The surface this binder covers is a mostly greasy, aromatic patch, built from loops, strands and short stretches of helix, with a few charged residues around it. It belongs to the bicarbonate transport ATP-binding protein CmpD, a bacterial protein. The binder is a nanobody, numbered here sequentially along its chain. Both the structures and the changes in binding described below are computed predictions; nothing was measured.

Target, CmpD: MRMPNEQMIAVAAGTSDALVEVDRVSIQFPGSRGRGTVVAVEDVCVSIRRGEKFVLLGPSGCGKSTLLTAIGGFIPVSSGEIRVDGKAVTRPSMNRVLVFQDFAQLLPWRTVVNNVEWAIAKRWPKMGAKERAERACHYIERVGLGVQAQQYPNTLSGGQKQRCAIARAFAIQPEILLMDEPFGALDAINREKMQHELNRLWDAEDKRVTIAFVTHDVNEAVHLGHRVMVMSRGPGRLRALVDNPNVGSPPHDASALKLVDELRELLKDTP

Starting nanobody: DVQLVESGGGLVQPGGSLRLSCAASESFLHPYLDAWYRQGPGEQRELVAVIIQGIIIDYADSVKGRFTISRDNAKNMVYLLMSNLRPEDTAVYYCNRNSKAPWGQGTQVTVSS

In silico complex, binder last:
């Protein structure tokens, strides 16, 4: 655990190529039944680069999902500003797409391919039906669901449902893809498979989509994140921002294991 | 922690309209999924309308063209506008906002034949 102030200083200075700018952001909610104010996120400054897979890592209740949700425009900030592509974020947009672990995100009355096709139709209403179908099939094949394309979500495993949600999200070319513990309901073997497949899908795109990924799993952070933001809990604050040269490395790679240990030390919440 | 309160149900003649409302207690909700379900007599609860990520809206075929789901972010409210109601729409209607909170009491809609 070294030099978090220097990493924060570099991040605070920002870069001209940042896609997401979180500028002195705090997020507060009313407490239960008039019990004061709950501060979920306090005075966070961070930026996310274009085409980067950026991981928010922290314990449960540290505000990482709250911050991710605010970047999407789903909740307002209490102070400060979030900008995406230079524009203040005030509401949801198809340019900022969320994938989360709740399997209800798939439309149960539509097939796998129709779930993707429907989103494409909303994104580009003037796209012809043939082109829309071809695009949907392309992304369904890329996530390994070609055989299941005409099936409904209730026939899918949890991993297959997440593959469909990811395909739908990639198919509409968002500026940023927001993932809120998308693999949290999967067992460890299937989670590792989904991480590899996310890396493959991301790497295969001509324009690499920017991803913000929330997790509490240190191994997931090291496998996926080009940079890892460690958040403290209660209220959520930036504790460290760590570069990761190990994206896609095997689980037992020595350099990746060293980073896992460093991140675990950063996650310890010692008073 | 989070309580969802449905309102706006009632007795209506076929062809009539109702607007259901879903209020949350003042606690934060995950706002990226808003849904209306219904449960008819002796039936399982079924999803009828959904807003995904605040912008992707879809409906079950049985209500498409007659029901409209909407959201008022300022009031933290979700609505279901039901028009051209049929006796088959008689059910208890429940909202869900991607929350692990228990189901609310729901609001009864009765369409007299």
């Amino acid at each position: 655990m070294r030099m978090p102030n220097e990493q924060m200083i570099a991040v605070a200075a920002g870069t001209s190529d940042a896609l997401v700018e979180v500028d002195r952001v705090s997020i507060q909610f009313p407490g239960s039944r008039g019990r004061g104010t709950v501060v979920a996120v306090e005075d966070v400054c961070v930026s996310i680069r274009r085409g980067e897979k950026f991981v928010l890592l922290g314990p449960s209740g540290c505000g990482k999902s709250t911050l991710l949700t605010a970047i999407g425009g789903f909740i307002p900030v209490s102070s400060g500003e979030i900008r995406v592509d230079g524009k203040a974020v005030t509401r949801p947009s198809m340019n900022r797409v969320l994938v989360f672990q709740d399997f209800a995100q798939l439309l149960p009355w539509r097939t796998v391919v129709n779930n993707v096709e429907w989103a494409i139709a909303k994104r580009w209403p003037k796209m012809g039906a043939k082109e829309r179908a071809e695009r949907a099939c392309h992304y369904i094949e890329r996530v390994g669901l070609g055989v299941q394309a005409q099936q409904y979500p209730n026939t899918l495993s949890g991993g297959q449902k997440q593959r469909c949600a990811i395909a739908r999200a990639f198919a509409i070319q968002p500026e940023i893809l927001l993932m809120d513990e998308p693999f949290g309901a999967l067992d460890a073997i299937n989670r590792e498979k989904m991480q590899h497949e996310l890396n493959r899908l991301w790497d295969a795109e001509d324009k690499r989509v920017t991803i913000a990924f929330v997790t509490h799993d240190v191994n997931e952070a090291v496998h996926l994140g080009h940079r890892v933001m460690v958040m403290s809990r209660g209220p959520g604050r930036l504790r460290a921002l760590v570069d990761n040269p190990n994206v896609g490395s095997p689980p037992h790679d020595a350099s990746a294991l060293k980073l896992v240990d460093e991140l675990r030390e950063l996650l310890k919440d010692t008073p | 922690d989070v309580q969802l309160v449905e309102s706006g149900g009632g007795l209506v003649q076929p062809g009539g309209s109702l607007r259901l409302s879903c209020a949350a207690s003042e606690s934060f909700l995950h706002p990226y999924l808003d849904a209306w379900y219904r449960q008819g007599p002796g039936e399982q609860r079924e999803l009828v309308a959904v807003i995904i990520q605040g912008i992707i809206i879809d409906y079950a075929d049985s209500v498409k063209g007659r029901f409209t789901i909407s959201r008022d972010n300022a009031k933290n409210m979700v609505y279901l506008l039901m028009s051209n109601l049929r006796p088959e729409d008689t059910a208890v209607y429940y909202c869900n906002r991607n929350s692990k909170a228990p189901w609310g009491q729901g609001t009864q809609v009765t369409v007299s034949s």

In the starting model, CDR2 lay at the center. Binder Asp58 reached the target's Leu107, Trp109 and Trp118, with a hydrogen bond to Trp109 and a salt bridge to Arg110. Gln53 hydrogen-bonded to the backbone of Leu98, and Ile52 sat against Gln105 and Leu107. CDR1 covered the target's Phe74 and Phe100, while CDR3 contributed little beyond Asn98 against Asp102.

### Round 1: F28G/D58V

Both replacements removed a side chain's character. Phe28, in CDR1, only grazed the target's Phe29; Asp58, in CDR2, held the contacts to Leu107, Trp109, Trp118 and Arg110 described above. The double replacement ranked far lower, and the starting design remained the running best. The model gave no reliable placement for either new residue. Valine cannot pair with Arg110, which probably mattered, though F28G was changed alongside it.

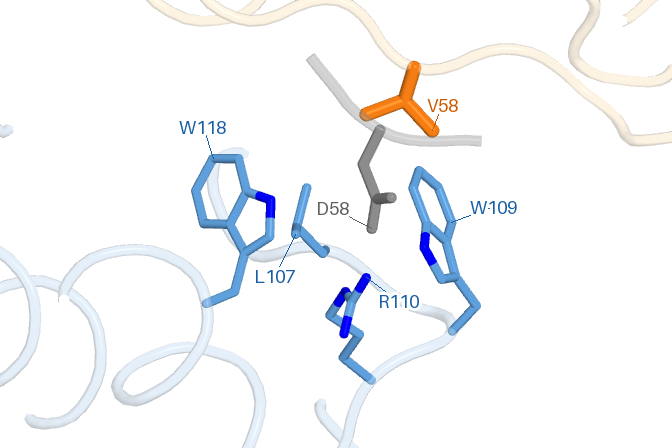
D58V, with the old side chain gray, the new one orange and the target's Leu107, Trp109, Arg110 and Trp118 blue. Throughout, dashed lines are the polar contacts of just the one model drawn; the text follows the consensus of the predictions, so the two can differ.

### Round 2: S27A/P31V/L33P

All three replacements fell in CDR1. Ser27 had no lasting contact, Pro31 lay against the target's Thr69, Phe74 and Ile75, and Leu33 made slight contact with Phe100, Asp102 and Ala104. The outcome was level with the running best, which was kept. Val31 and Pro33 made no lasting contacts, and Ala27 only brushed Phe29. Elsewhere, binder Ile56 reached the target's Lys122 and binder Arg97 reached Phe100, which may have offset the loss.

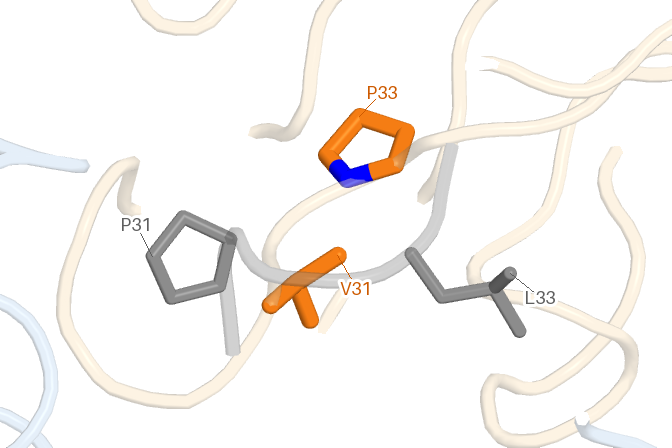
P31V and L33P, with the old binder laid onto the new pose and no target residue close enough to be drawn.

### Round 3: L33F/D58L

Leu33 was again the lightly placed CDR1 residue near the target's Phe100, and Asp58 the CDR2 residue bound to Trp109 and Arg110. One replacement added an aromatic ring, the other exchanged a charge for a greasy chain. This pair ranked far lower and was dropped. Neither new side chain could be placed with confidence. Leucine, like valine, has no charge to offer Arg110, a likely contributor, but the share owed to Phe33 is unknown.

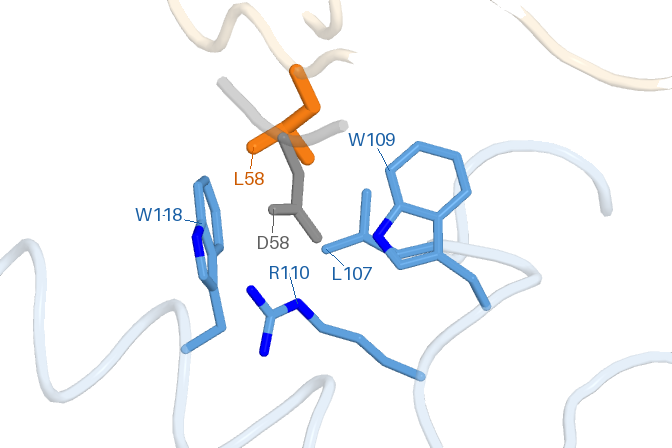
D58L beside the target's Leu107, Trp109, Arg110 and Trp118.

### Round 4: I56V/I57H

These neighbors sit in CDR2. Ile56 packed against the target's Trp118, and Ile57 made slight contact with Trp118 and Lys122. Predicted binding was essentially unchanged, so the running best stood. Val56 kept Trp118 and added Lys122, while His57 made only a light contact with Lys122. Valine is still a greasy, branched side chain, which may be why so little changed.

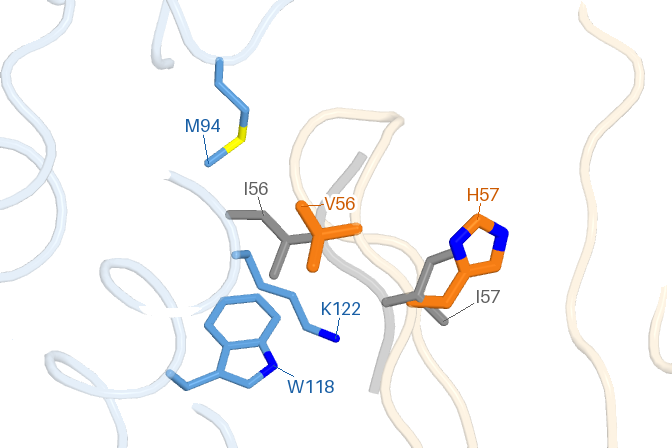
I56V and I57H near the target's Met94, Trp118 and Lys122.

### Round 5: L33P/G54L/I56L

L33P returned, now with two CDR2 replacements. Gly54 had little more than grazed the target's Phe74 and Pro92, and Ile56 rested on Trp118. This combination ranked higher and became the running best. Leu54 packed against Phe74 and Pro92; Leu56 covered Met94, Trp118 and Lys122; Pro33 met Phe100. The backbone of binder Ile57 also gained a hydrogen bond to Lys122. The added greasy contact probably helped, but the three replacements cannot be separated.

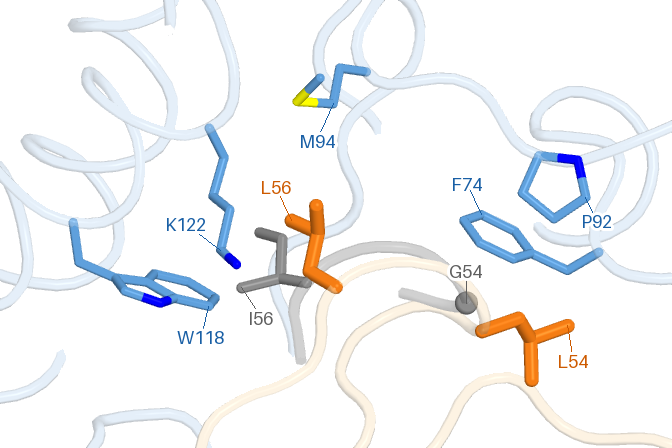
G54L and I56L with the target's Phe74, Pro92, Met94, Trp118 and Lys122.

### Round 6: L29M/H30Y

Attention moved back to CDR1, where Leu29 lightly touched the target's Phe74 and Ile75, and His30 lightly touched Phe100. The pair was predicted to improve binding and was carried forward. Tyr30 packed on Phe100 and Asp180 and hydrogen-bonded to Asp180; Met29 settled against Phe29. In CDR3, binder Lys100 gained a salt bridge with Asp102. Tyrosine offers both an aromatic ring and a hydroxyl, which plausibly suits a site pairing Phe100 with an acid.

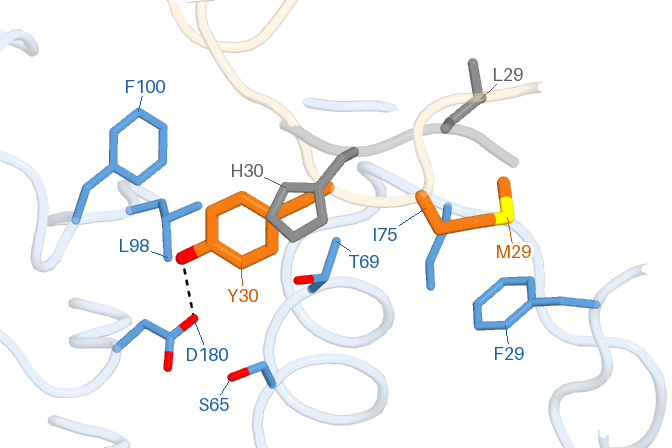
L29M and H30Y with the target's Phe29, Ser65, Thr69, Ile75, Leu98, Phe100 and Asp180.

### Round 7: L56F/D58E/N98K

Leu56 now covered the target's Met94, Trp118 and Lys122, Asp58 kept its original contacts, and Asn98 in CDR3 hydrogen-bonded to Asp102 and packed on Ala104. The triple replacement ranked lower and was set aside. Phe56 touched the same three residues as leucine. Glu58 still paired with Arg110, and also with Lys122, but lost the hydrogen bond to Trp109. Lys98 found no stable partner, and binder Lys100 lost its salt bridge with Asp102. Two nearby lysines repel each other, one possible reason for that loss.

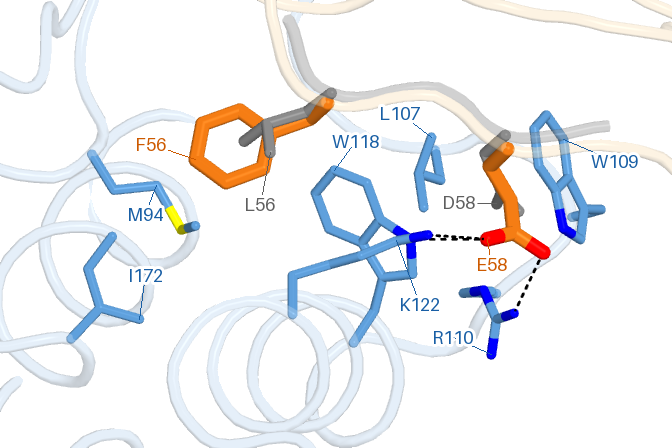
L56F and D58E among the target's Met94, Leu107, Trp109, Arg110, Trp118, Lys122 and Ile172.

### Round 8: P33G/Q53W/L56G

Pro33 packed on the target's Phe100, Gln53 touched Phe74 and Leu98 and hydrogen-bonded to the backbone of Leu98, and Leu56 covered Met94, Trp118 and Lys122. The outcome was a large predicted loss, and the running best stayed. The whole pose shifted. Gly33 had no lasting contact, Gly56 only skimmed Trp118, and Trp53 moved to Phe74 and Pro92 without the hydrogen bond. Tyr30 also lost Phe100 and Asp180. Glycine has no side chain to fill a greasy site, which likely contributed.

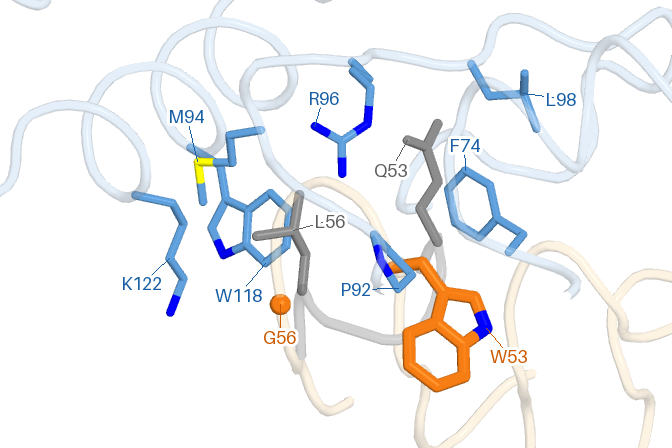
Q53W and L56G near the target's Phe74, Pro92, Met94, Arg96, Leu98, Trp118 and Lys122.

### Round 9: I52V/L54T

Both positions are in CDR2. Ile52 packed on the target's Leu107 and Trp118, Leu54 on Phe74 and Pro92. With both trimmed, the design ranked lower and was not kept. Val52 retained Trp118 but not Leu107, and Thr54 retained Pro92 but not Phe74. Smaller or more polar side chains probably covered this greasy surface less well.

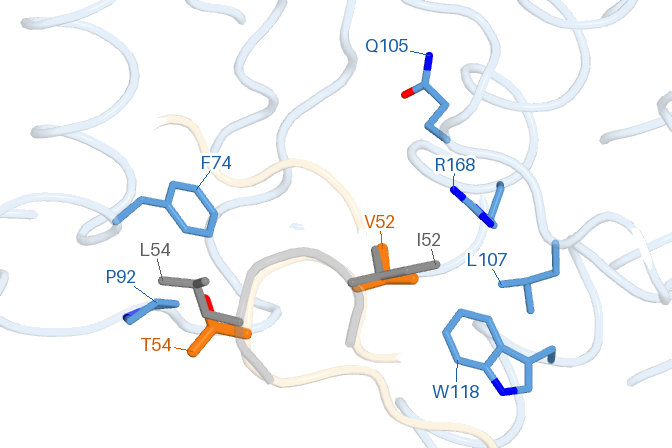
I52V and L54T with the target's Phe74, Pro92, Gln105, Leu107, Trp118 and Arg168.

### Round 10: Y59W/N98W

Tyr59, at the end of CDR2, made slight contact with the target's Trp109; Asn98 bonded to Asp102 and packed on Ala104. The two tryptophans were predicted to impair binding, so the running best was unchanged. Trp59 still barely met Trp109. Trp98 spread over Ala104, Gln105, Leu106 and Pro108 and hydrogen-bonded to the backbone of Ala104. The contacts do not explain the drop.

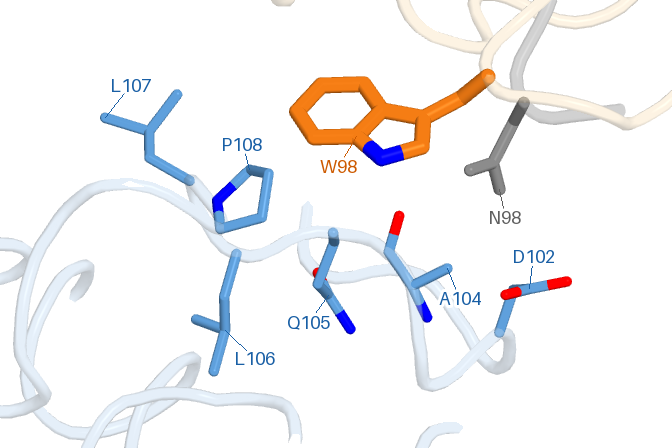
N98W with the target's Asp102, Ala104, Gln105, Leu106, Leu107 and Pro108.

### Round 11: N98Y/K100R

Asn98 was replaced again, this time with its CDR3 neighbor Lys100, which packed on and formed a salt bridge with the target's Asp102. The pair ranked higher and became the running best. Tyr98 packed on Ala104 and Gln105 and hydrogen-bonded to the backbone of Leu106. Arg100 kept the salt bridge and added a hydrogen bond to the backbone of Ala104. Arginine can hold a charge pair and a further hydrogen bond together, a likely benefit, though neither replacement was tested alone.

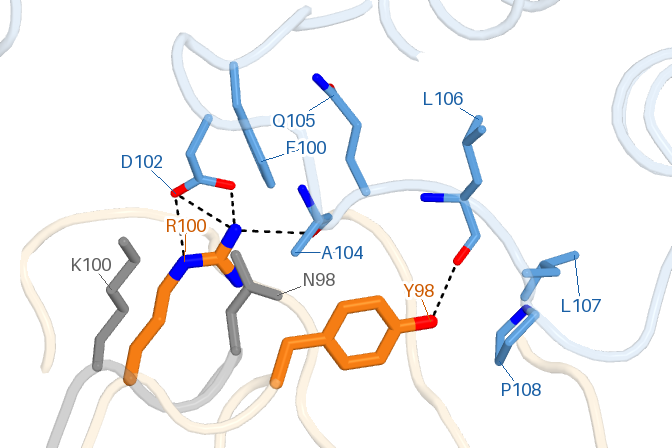
N98Y and K100R with the target's Phe100, Asp102, Ala104, Gln105, Leu106, Leu107 and Pro108.

### Round 12: D58M/Y59W

Asp58 still held the target's Trp109 and Arg110, and Tyr59 still only grazed Trp109. The replacements ranked far lower and were rejected. Neither new residue had a dependable modelled position. Methionine is uncharged and cannot pair with Arg110, which probably weighed here, with Y59W as a possible second factor.

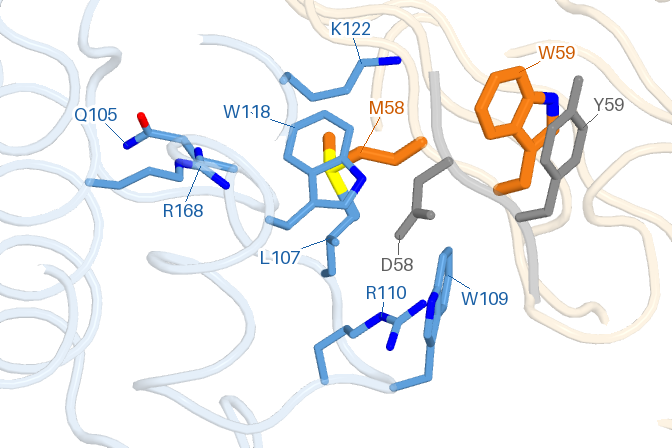
D58M and Y59W near the target's Gln105, Leu107, Trp109, Arg110, Trp118, Lys122 and Arg168.

### Round 13: I52E/R100K

Ile52 lay against the target's Leu107 and Trp118; Arg100 joined Asp102 and the backbone of Ala104. Together the replacements ranked lower, leaving the running best in place. Glu52 kept Trp118 and formed a salt bridge with Arg168, but lost Leu107. Lys100 kept Asp102 and lost the bond to Ala104. A charged side chain probably suits the greasy spot beside Leu107 poorly, even with a new salt bridge.

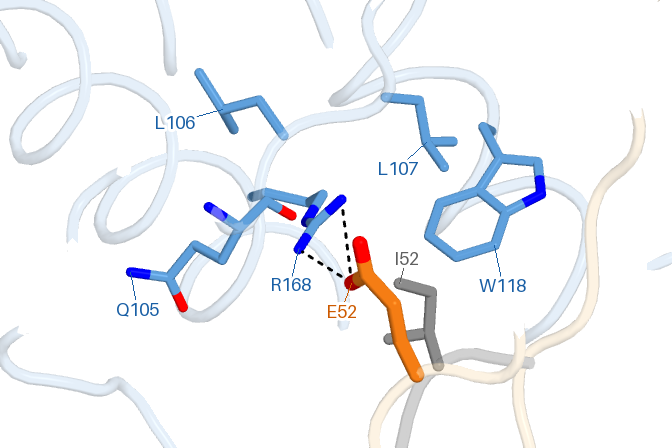
I52E with the target's Gln105, Leu106, Leu107, Trp118 and Arg168.

### Round 14: I52V/L56I

Ile52 touched the target's Leu107 and Trp118, and Leu56 touched Met94, Trp118 and Lys122. This subtle-looking pair ranked far lower and was not adopted. Val52 made only light contact with Phe100 and Gln105, while Ile56 moved onto Leu107 and Trp118, giving up Met94 and Lys122. Tyr30 and Tyr32 lost contacts as well. The changed shapes may have disturbed the packing, but the contacts do not fully account for so large a drop.

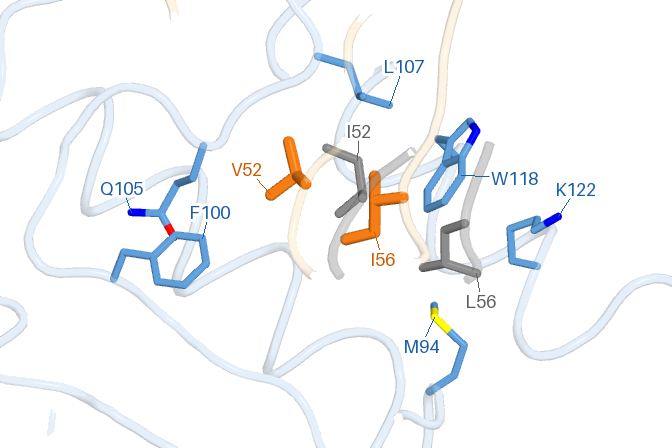
I52V and L56I with the target's Met94, Phe100, Gln105, Leu107, Trp118 and Lys122.

### The resulting design

The overall best was the round 11 design, which combined L33P/G54L/I56L, L29M/H30Y and N98Y/K100R. It was predicted to bind far better than the starting nanobody.

Final nanobody: DVQLVESGGGLVQPGGSLRLSCAASESFMYPYPDAWYRQGPGEQRELVAVIIQLILIDYADSVKGRFTISRDNAKNMVYLLMSNLRPEDTAVYYCNRYSRAPWGQGTQVTVSS

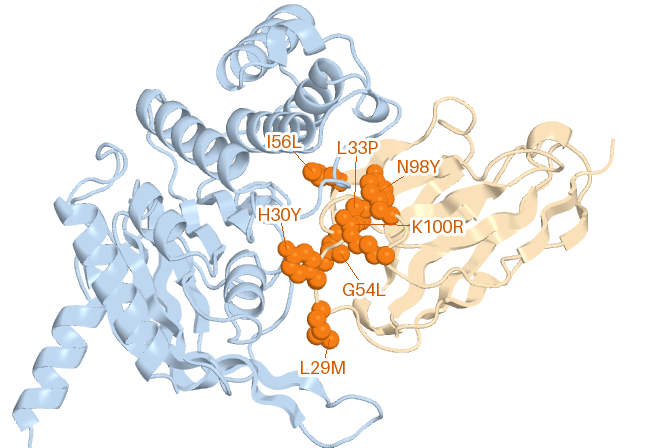
The whole final complex, with the target pale blue, the binder pale orange and the side chains that differ from the start as orange spheres.

### What this target wants from a binder

The predictions favored an acid at position 58, specifically aspartate, facing the target's Trp109 and Arg110. All three uncharged replacements came with large predicted losses, and glutamate also appeared in a weaker design, though each had companions. They favored isoleucine at 52 and leucine at 54 and 56, covering the greasy strip from Phe74 and Pro92 to Leu107 and Trp118; glycine at 56 and a charge at 52 are best avoided. Gln53, bonded to the backbone of Leu98, looked worth keeping.

At the edges, tyrosine at 30 suited Phe100 and Asp180, and a basic residue at 100, preferably arginine, suited Asp102. Tyrosine at 98 appeared in a better design, lysine and tryptophan in weaker ones. Proline at 33 was tolerated, while phenylalanine and glycine there accompanied large losses. Because every round combined replacements, these preferences remain provisional, and single replacements would test them best.